Researcher: This site mixes acidic and basic side chains with small hydrophobic patches, much of it on loops. How does an antibody satisfy such a varied surface? The target is a DUF2087 domain-containing protein from Clavibacter nebraskensis.

Target sequence: MEADGTASATDDVFRAILAQQPATPRAQGVERFLRDGRIAQWPAGPADLDALLRHVVTQVLEPDEVLDEKALTERLLRLTDDHALLRRHLVDAGLVLRTRSGSEYARAATEPA

Starting Fv: VH: EVQLVESGGGLVKPGGSLKLSCTASGFTFSTAGMSWVRQTPEKRLEWVAFINKDGDKIYYPDTVKGRFTISRDNAENTLYLQMSSLKSEDTAIYYCARKQGLVLYYWGLGTTLTVSS VL: DIQMTQSPSSLSASLGGRVTITCKASQDVNKLLAWYQHKPGKGPRLLIHYTSRLAPGIPSRFSGSGSGRDYSFSISNLEPEDVATYYCLQFSDGYSFGAGTKLELK

Folding the sequences together gives this model.
């Protein structure tokens, strides 16, 4: 293949440039939605949203912990100014359980420590 | 390994009093809400008391309210149930249970209270 | 108070078979429902929480489903160690247990 030897060399140069940029390798995980540990961009797709929410729940609740709504809100405010939206997403995704009165919030138990 | 060991059960006359203890090990007791649950002779399970980790939220069903007092000593890893004005319908096996998240996940083997004339 | 109606009160089934137990809540419990196994001389053992999530170490032959007020629990491939009494628990508003189902093998 004589025709594409030049194109192959060009692709290698682009890969090297992208590998040197510090933000590019990390943009593929949930961290592309975070800035300084806060939610900067809400994912558009449901798979990306689920991944972000699974990360978030580990940041705001310990596996055995039970919080009232005020205490949970204080934790959520570390990650976003829209704590009500984040709380609703976590509950809707089944990652956080809430009693009927809203008196208790906890992680959905997945595995013991 | 999580372990919960109840003690203090026995035979008591109606109107009497008794205090149950539950000693916890294998976890950080001070981080967990705790409950007492009893199994009646008819094999029904009935929740009888809850206390949160700090002891500032305590709940009872109407059947025992005013007669039973749940308490905890986090320094001694011990849960208590003080029972007074005991009735024959309080006869049961009493279990100590650790709340994990919203469910009662770890249970002891129970201690038996018999209230009989 | 939320009342739980558990059916049936007793079951007899063959080794390797399948059984299903139901609980109906007097009010919507929003999937905040657990299933326990209880054997004499032991404490109750959590099998399933949040309707369908297996507790750690519980084999997949145990399963749960449901929503709203209506919940089901099944055991497939019955083994001798499954002889026990089974209880549902709602934890949406306080704790209420079903009356229990005693399972025996034929």
């Amino acid at each position: 293949m004589e025709a594409d030897g030049t194109a192959s060399a060009t692709d290698d140069v682009f890969r090297a440039i992208l590998a040197q940029q510090p933000a590019t390798p990390r943009a593929q995980g949930v961290e592309r939605f975070l800035r300084d540990g806060r939610i900067a961009q809400w994912p558009a797709g449901p798979a990306d949203l689920d991944a972000l929410l699974r990360h978030v729940v580990t940041q705001v609740l310990e596996p055995d912990e039970v919080l009232d709504e005020k205490a949970l809100t204080e934790r959520l405010l570390r990650l976003t100014d829209d704590h009500a939206l984040l709380r609703r997403h976590l509950v809707d995704a089944g990652l956080v359980l809430r009693t009927r009165s809203g008196s208790e919030y906890a992680r959905a138990a997945t595995e013991p420590a | 390994e999580v372990q919960l060991v109840e003690s203090g059960g026995g035979l008591v006359k109606p109107g009497g009093s008794l205090k149950l203890s539950c000693t916890a090990s294998g976890f950080t007791f001070s981080t967990a809400g705790m409950s007492w649950v009893r199994q009646t002779p008819e094999k029904r399970l009935e929740w009888v008391a809850f206390i949160n980790k700090d002891g500032d939220k305590i709940y009872y069903p109407d059947t025992v309210k005013g007669r039973f007092t749940i308490s905890r000593d986090n320094a001694e890893n011990t849960l208590y149930l003080q029972m007074s004005s005991l009735k024959s319908e309080d006869t049961a096996i009493y279990y100590c249970a650790r709340k994990q998240g919203l469910v009662l996940y770890y249970w002891g083997l129970g201690t038996t209270l018999t209230v009989s004339s | 108070d939320i009342q739980m109606t558990q059916s049936p009160s007793s079951l007899s089934a063959s080794l390797g078979g399948r059984v299903t137990i139901t609980c109906k809540a007097s009010q919507d419990v929003n999937k905040l429902l657990a299933w326990y196994q209880h054997k004499p001389g032991k404490g109750p053992r959590l099998l399933i929480h949040y309707t369908s999530r297996l507790a750690p170490g519980i084999p997949s032959r145990f399963s749960g489903s449901g929503s709203g007020r209506d919940y089901s629990f099944s055991i497939s491939n019955l083994e001798p160690e499954d002889v026990a009494t089974y209880y549902c628990l709602q934890f949406s508003d306080g704790y209420s247990f079903g009356a229990g189902t005693k399972l025996e093998l034929k």

Modeller: Every structure and effect here is computed, not measured, and comes from a prediction of the interface. Numbering is sequential along each chain. At the start, heavy Arg98 and Lys99 form salt bridges with target Asp64 and Glu104. Heavy Leu102, light Leu32 and light Tyr50 gather around target Leu97, while light Asp28 and Ser92 hydrogen-bond to target Arg100.

Researcher: What does light S92E do in CDR-L3?

Modeller: Predicted binding is essentially unchanged, so the starting design remains the running best. Glu keeps serine's backbone-to-backbone hydrogen bond with target Arg100 and adds packing against it, but forms no salt bridge. Elsewhere, heavy Arg98 loses its bridge to target Asp64.

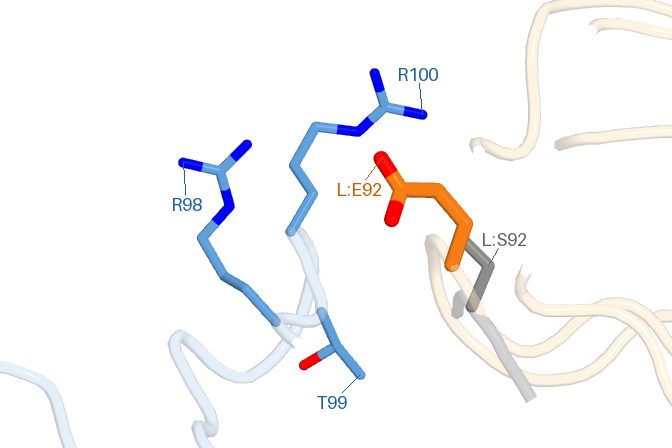
Light S92E near target Arg98, Thr99 and Arg100, with the old side chain gray, the new one orange and target residues blue. The close-ups each come from a single predicted structure, whose polar contacts are dashed; the text follows the consensus of the predictions, so the two can differ.

Researcher: And light D28L+S92T, in CDR-L1 and CDR-L3?

Modeller: Computed binding holds level, and neither edit is kept. Both positions still hydrogen-bond to target Arg100 through their backbones, which may explain the tolerance. Light Asp93 gains a salt bridge to that arginine, while light Pro56 loses target Glu111 and Pro112.

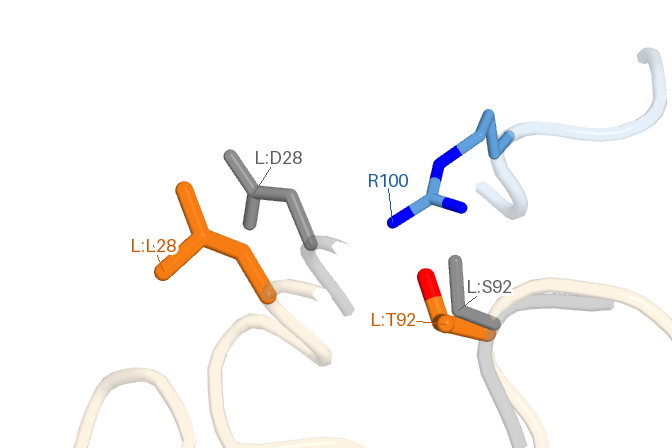
Light D28L+S92T beside target Arg100.

Researcher: What about light S92D?

Modeller: Computed binding goes up, making this the running best. Asp retains the backbone pairing with target Arg100 and extends it to Ser101. It also packs against Arg100, hydrogen-bonds to its backbone and forms a salt bridge with it. The heavy Arg98 bridge disappears again, but the shorter carboxylate seems better placed than glutamate to engage both the arginine's charge and its main chain.

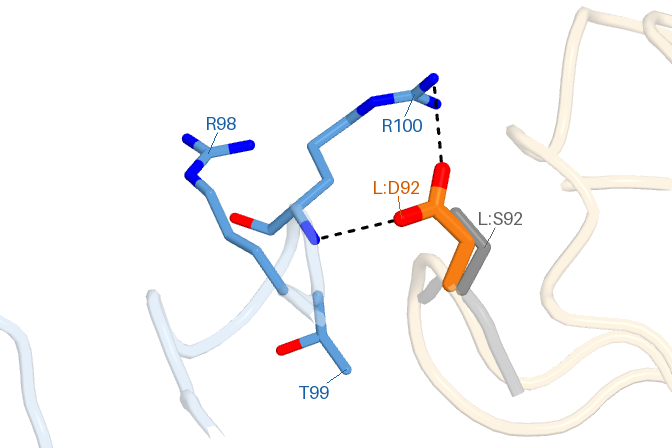
Light S92D with target Arg98, Thr99 and Arg100.

Researcher: How does light Y50R+L54I fare in CDR-L2?

Modeller: The modelled interface deteriorates sharply, and the pair is dropped. Tyr50 lies against target Leu97, and Leu54 has no stable contact. After the edits, the complex cannot be placed reliably. Putting a charge beside a hydrophobic leucine is a plausible cause, but an effect of Ile54 on the loop cannot be excluded.

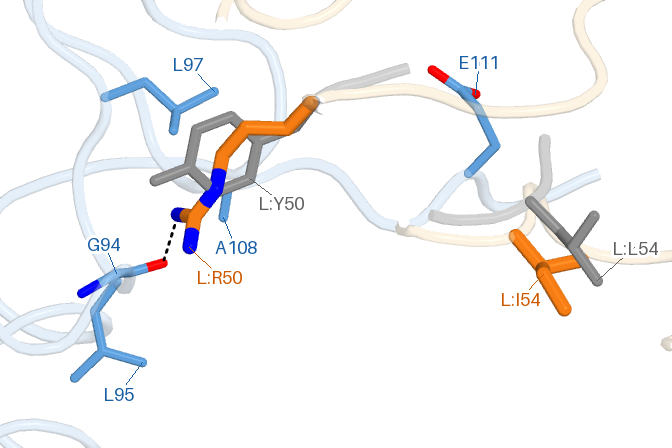
Light Y50R+L54I with target Gly94, Leu95, Leu97, Ala108 and Glu111.

Researcher: What happens with heavy Q100Y in CDR-H3?

Modeller: Predicted binding is improved, and Tyr100 joins the running best. Gln packs only on target Asp64. Tyr reaches Pro63, Asp64, Thr110, Glu111 and Pro112, and hydrogen-bonds to the Glu111 backbone. Aromatic rings pack well against prolines, and this one probably helps by spanning two separate stretches of the target. Heavy Tyr106 also meets target Pro112, although light Asp92 loses its bond to Ser101.

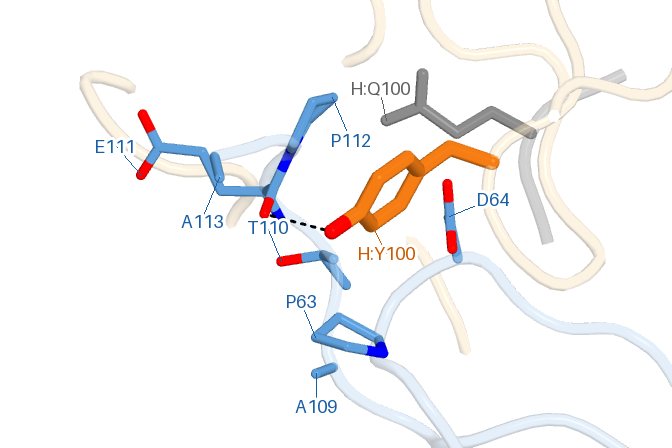
Heavy Q100Y among target Pro63, Asp64, Thr110, Glu111 and Pro112.

Researcher: And heavy Y106H, further along that loop?

Modeller: The calculation is indifferent, so Tyr106 stays. His gives up the packing on target Pro112, suggesting that this contact contributes little by itself.

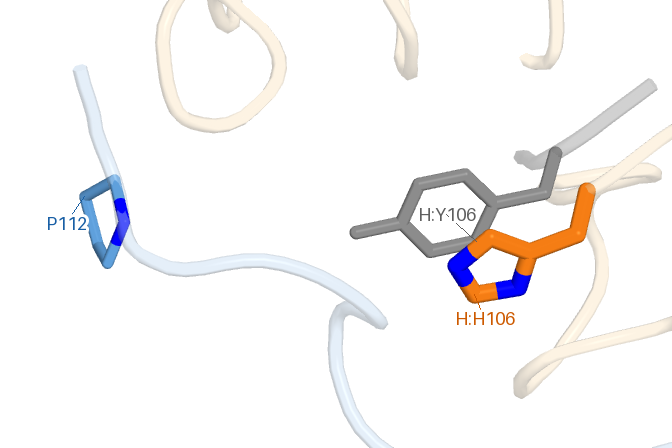
Heavy Y106H near target Pro112.

Researcher: What about heavy Y100N+Y106V?

Modeller: Computed binding goes down, and both tyrosines are retained. Asn100 replaces the ring's broad contacts with a hydrogen bond to target Asp64, while Val106 fails to hold Pro112. Since histidine at 106 loses that contact harmlessly, position 100 is the likelier cause, though valine may carry its own cost.

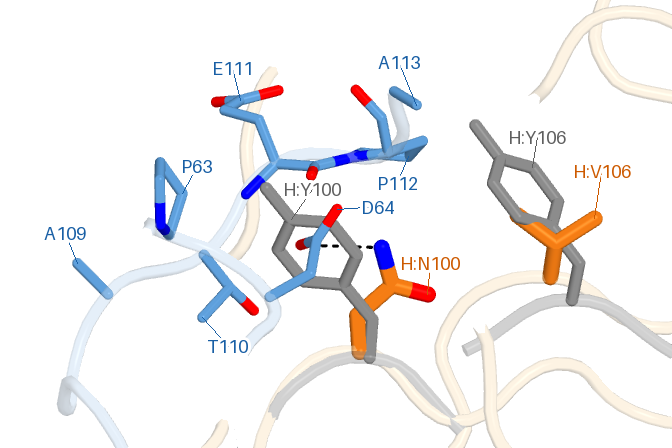
Heavy Y100N+Y106V with target Pro63, Asp64, Thr110, Glu111 and Pro112.

Researcher: What does heavy G101Q do, also in CDR-H3?

Modeller: It leaves predicted binding about where it is and is not adopted. Gly only grazes target Asp64, Val66 and Ala106. Gln packs on Arg107 and Ala109 and hydrogen-bonds to the Ala109 backbone. However, heavy Tyr100 loses its packing on target Glu111 and Pro112, so gains and losses may cancel.

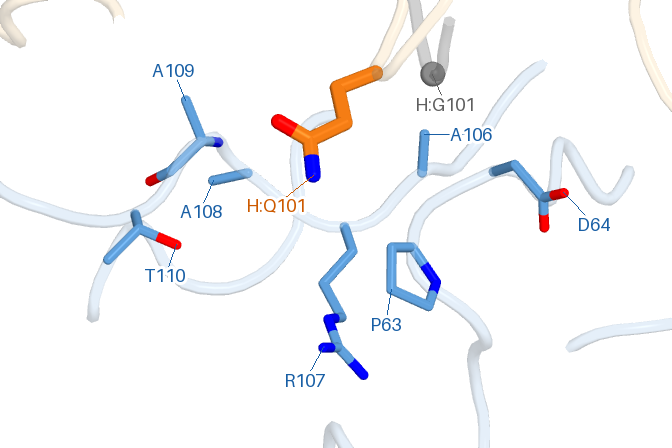
Heavy G101Q near target Ala106, Arg107, Ala109 and Thr110.

Researcher: And heavy G101Y?

Modeller: That edit is disfavored by the calculation, so Gly101 remains. The ring packs on target Pro63, Arg107, Ala108 and Ala109, but makes no hydrogen bond. Heavy Tyr100 again loses packing on Glu111 and Pro112, and heavy Tyr105 loses Pro112 too. A rigid ring here seems to disturb its neighbors more than it helps.

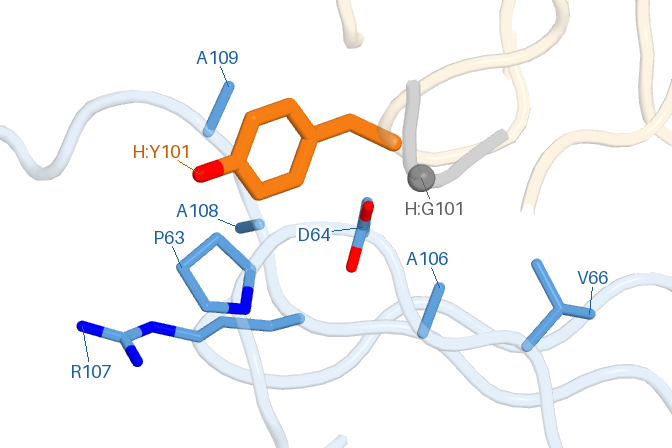
Heavy G101Y with target Pro63, Arg107, Ala108 and Ala109.

Researcher: How about light Y50W?

Modeller: Computed binding scarcely moves, and Tyr50 stays. Trp preserves the packing on target Leu97 and adds Ala108, while light Asp93 loses its contact with target Arg100. There appears to be room for a larger ring, but no net reward.

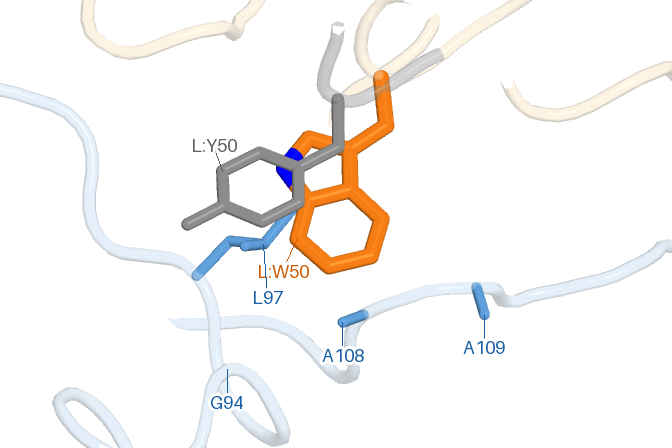
Light Y50W beside target Leu97 and Ala108.

Researcher: What comes of heavy G101Q + light D92E?

Modeller: Predicted binding is reduced, and neither is carried forward. Gln101 packs on target Arg107 and Ala109 and bonds to the Pro63 and Ala109 backbones. Glu92 keeps the salt bridge and backbone pairing with target Arg100, but lacks aspartate's additional hydrogen bond to that backbone. Because G101Q alone is neutral, the longer acid is the likely liability.

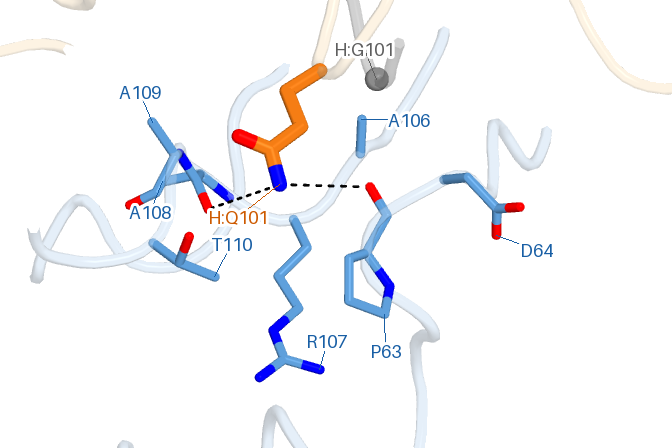
Heavy G101Q with target Pro63, Arg107 and Ala109.

Researcher: And light D92E+D93N, both in CDR-L3?

Modeller: The modelled interface deteriorates, so both aspartates stay. Glu92 still forms a salt bridge with target Arg100 and bonds to its backbone, but the backbone-to-backbone pairing is gone. Asn93 loses aspartate's packing on the arginine. Either edit could contribute, though a salt bridge from position 92 evidently does not guarantee a good fit.

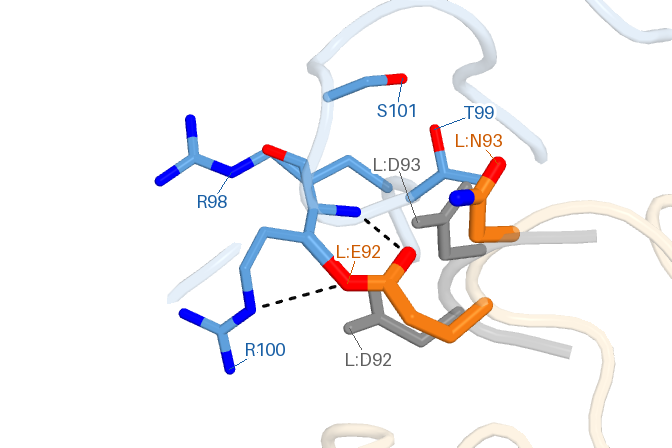
Light D92E+D93N near target Thr99, Arg100 and Ser101.

Researcher: What about heavy Y105H in CDR-H3 + light Y50I?

Modeller: The calculation disfavors the pair, which is set aside. His105 loses tyrosine's packing on target Pro112. Ile50 still touches target Leu97 and adds Ala108, but the binder shifts position. With two aromatic side chains replaced and the pose altered, neither edit can be singled out.

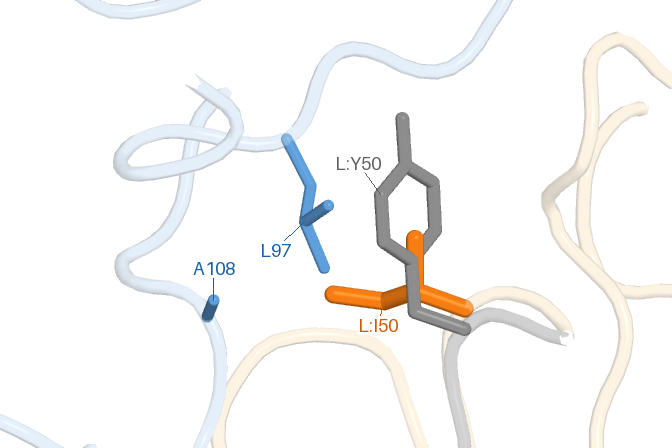
Light Y50I beside target Leu97 and Ala108.

Researcher: Does heavy T31N in CDR-H1 matter?

Modeller: Predicted binding is unchanged, and Thr31 is retained. Thr only brushes target Asp64, and Asn makes no lasting contact, as might be expected at the rim of the site.

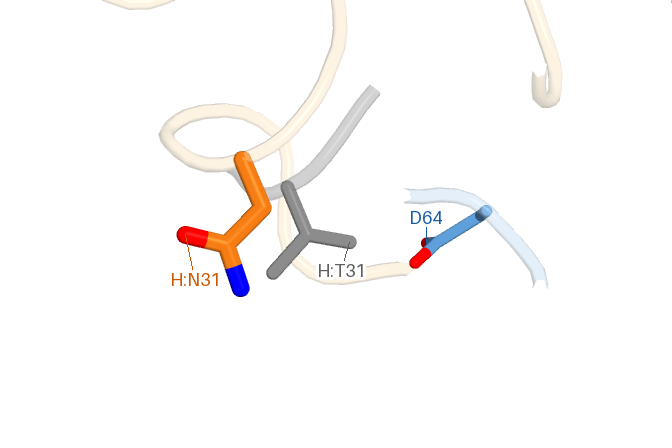
Heavy T31N near target Asp64.

Researcher: How does heavy K99R+G101Q fare in CDR-H3?

Modeller: The modelled interface improves, and both edits enter the running best. Arg99 maintains lysine's salt bridge with target Glu104. Gln101 packs on target Arg107 and hydrogen-bonds to Thr110 and the Pro63 backbone. Heavy Tyr100 loses its packing on Glu111 but keeps Pro112. Since G101Q alone is neutral, Arg99 seems to matter, either by itself or together with Gln101. Its broader charged group may position the loop differently, though the contacts do not establish that.

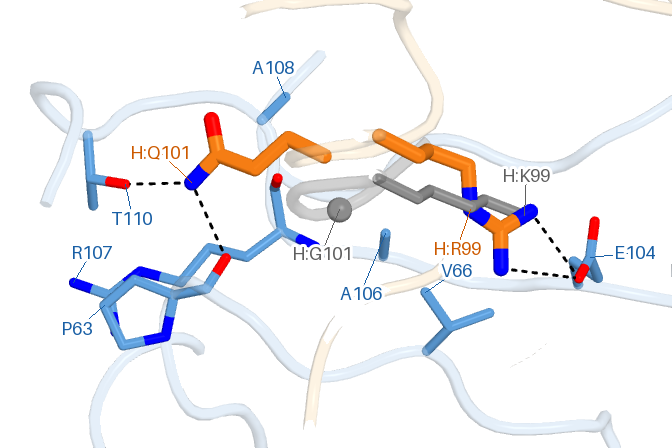
Heavy K99R+G101Q with target Pro63, Glu104, Arg107 and Thr110.

Researcher: What does light Y50F do?

Modeller: Computed binding stays about the same, so Tyr50 remains. Phe keeps the packing on target Leu97 and loses a contact that Tyr now makes with Gly94. The hydroxyl appears dispensable.

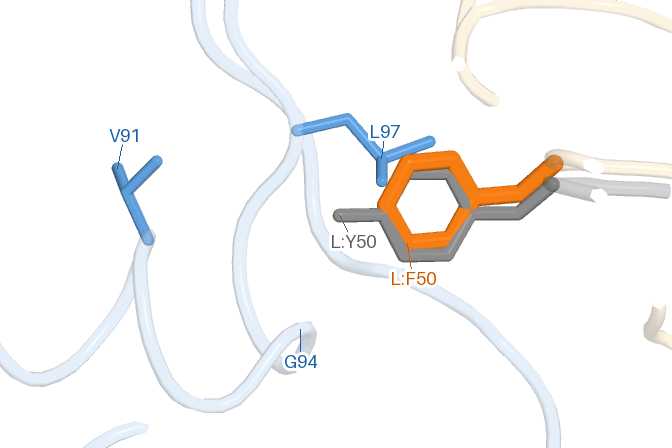
Light Y50F with target Val91, Gly94 and Leu97.

Researcher: And light D28I+D93W?

Modeller: The calculation shows no real preference, and the pair is not kept. Ile28 preserves the backbone hydrogen bond to target Arg100. Trp93 packs on Arg100, as Asp does, and also on Ser101, while light Gln27 gains a hydrogen bond to the arginine. Neither of these two negative charges seems essential.

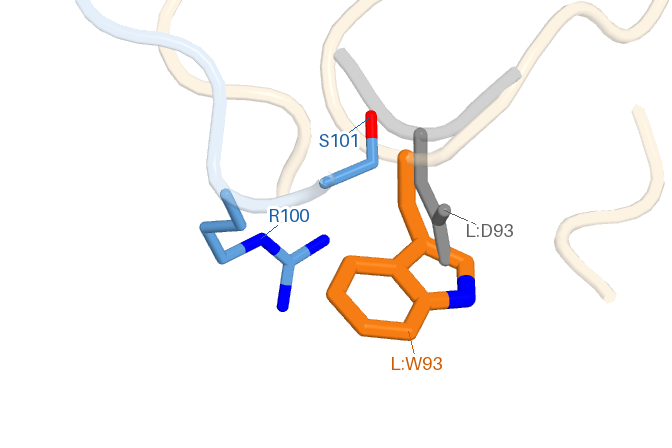
Light D93W beside target Arg100 and Ser101.

Researcher: Which design comes out best overall?

Modeller: The one carrying light S92D and heavy K99R+Q100Y+G101Q. Its predicted binding is greatly improved over the start, although confidence in the modelled interface is only moderate.

Its sequence: VH: EVQLVESGGGLVKPGGSLKLSCTASGFTFSTAGMSWVRQTPEKRLEWVAFINKDGDKIYYPDTVKGRFTISRDNAENTLYLQMSSLKSEDTAIYYCARRYQLVLYYWGLGTTLTVSS VL: DIQMTQSPSSLSASLGGRVTITCKASQDVNKLLAWYQHKPGKGPRLLIHYTSRLAPGIPSRFSGSGSGRDYSFSISNLEPEDVATYYCLQFDDGYSFGAGTKLELK

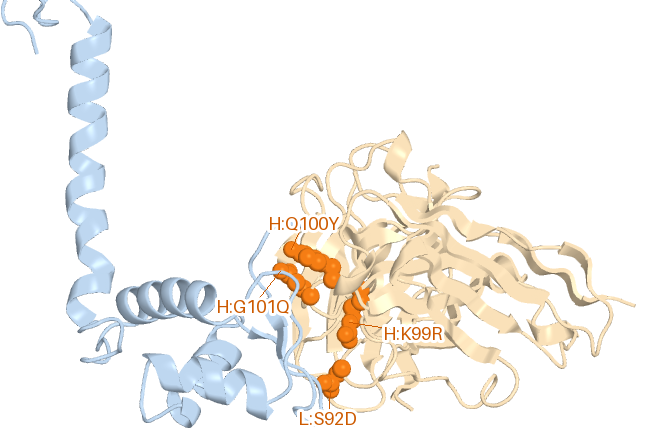
The whole final complex, with the target pale blue, the binder pale orange and side chains that differ from the start as orange spheres.

Researcher: So what does this target want from a binder?

Modeller: The predictions favor Asp at light 92, gripping target Arg100 through both charge and backbone, and Tyr at heavy 100, spanning target Pro63, Asp64 and Pro112. They favor Arg at heavy 99, facing target Glu104, together with Gln at heavy 101, hydrogen-bonding to Thr110 and the Pro63 backbone. Target Leu97 stays covered by heavy Leu102, light Leu32 and an aromatic at light 50, where Tyr, Phe and Trp do about equally well. Light 28 and heavy 31 appear permissive, and heavy 106 accepts His.

They disfavor Tyr at heavy 101. With less certainty, because these edits come in pairs, they also argue against lengthening light Asp92 to Glu, shrinking heavy Tyr100 to Asn, and replacing the ring at light 50 with Ile or Arg.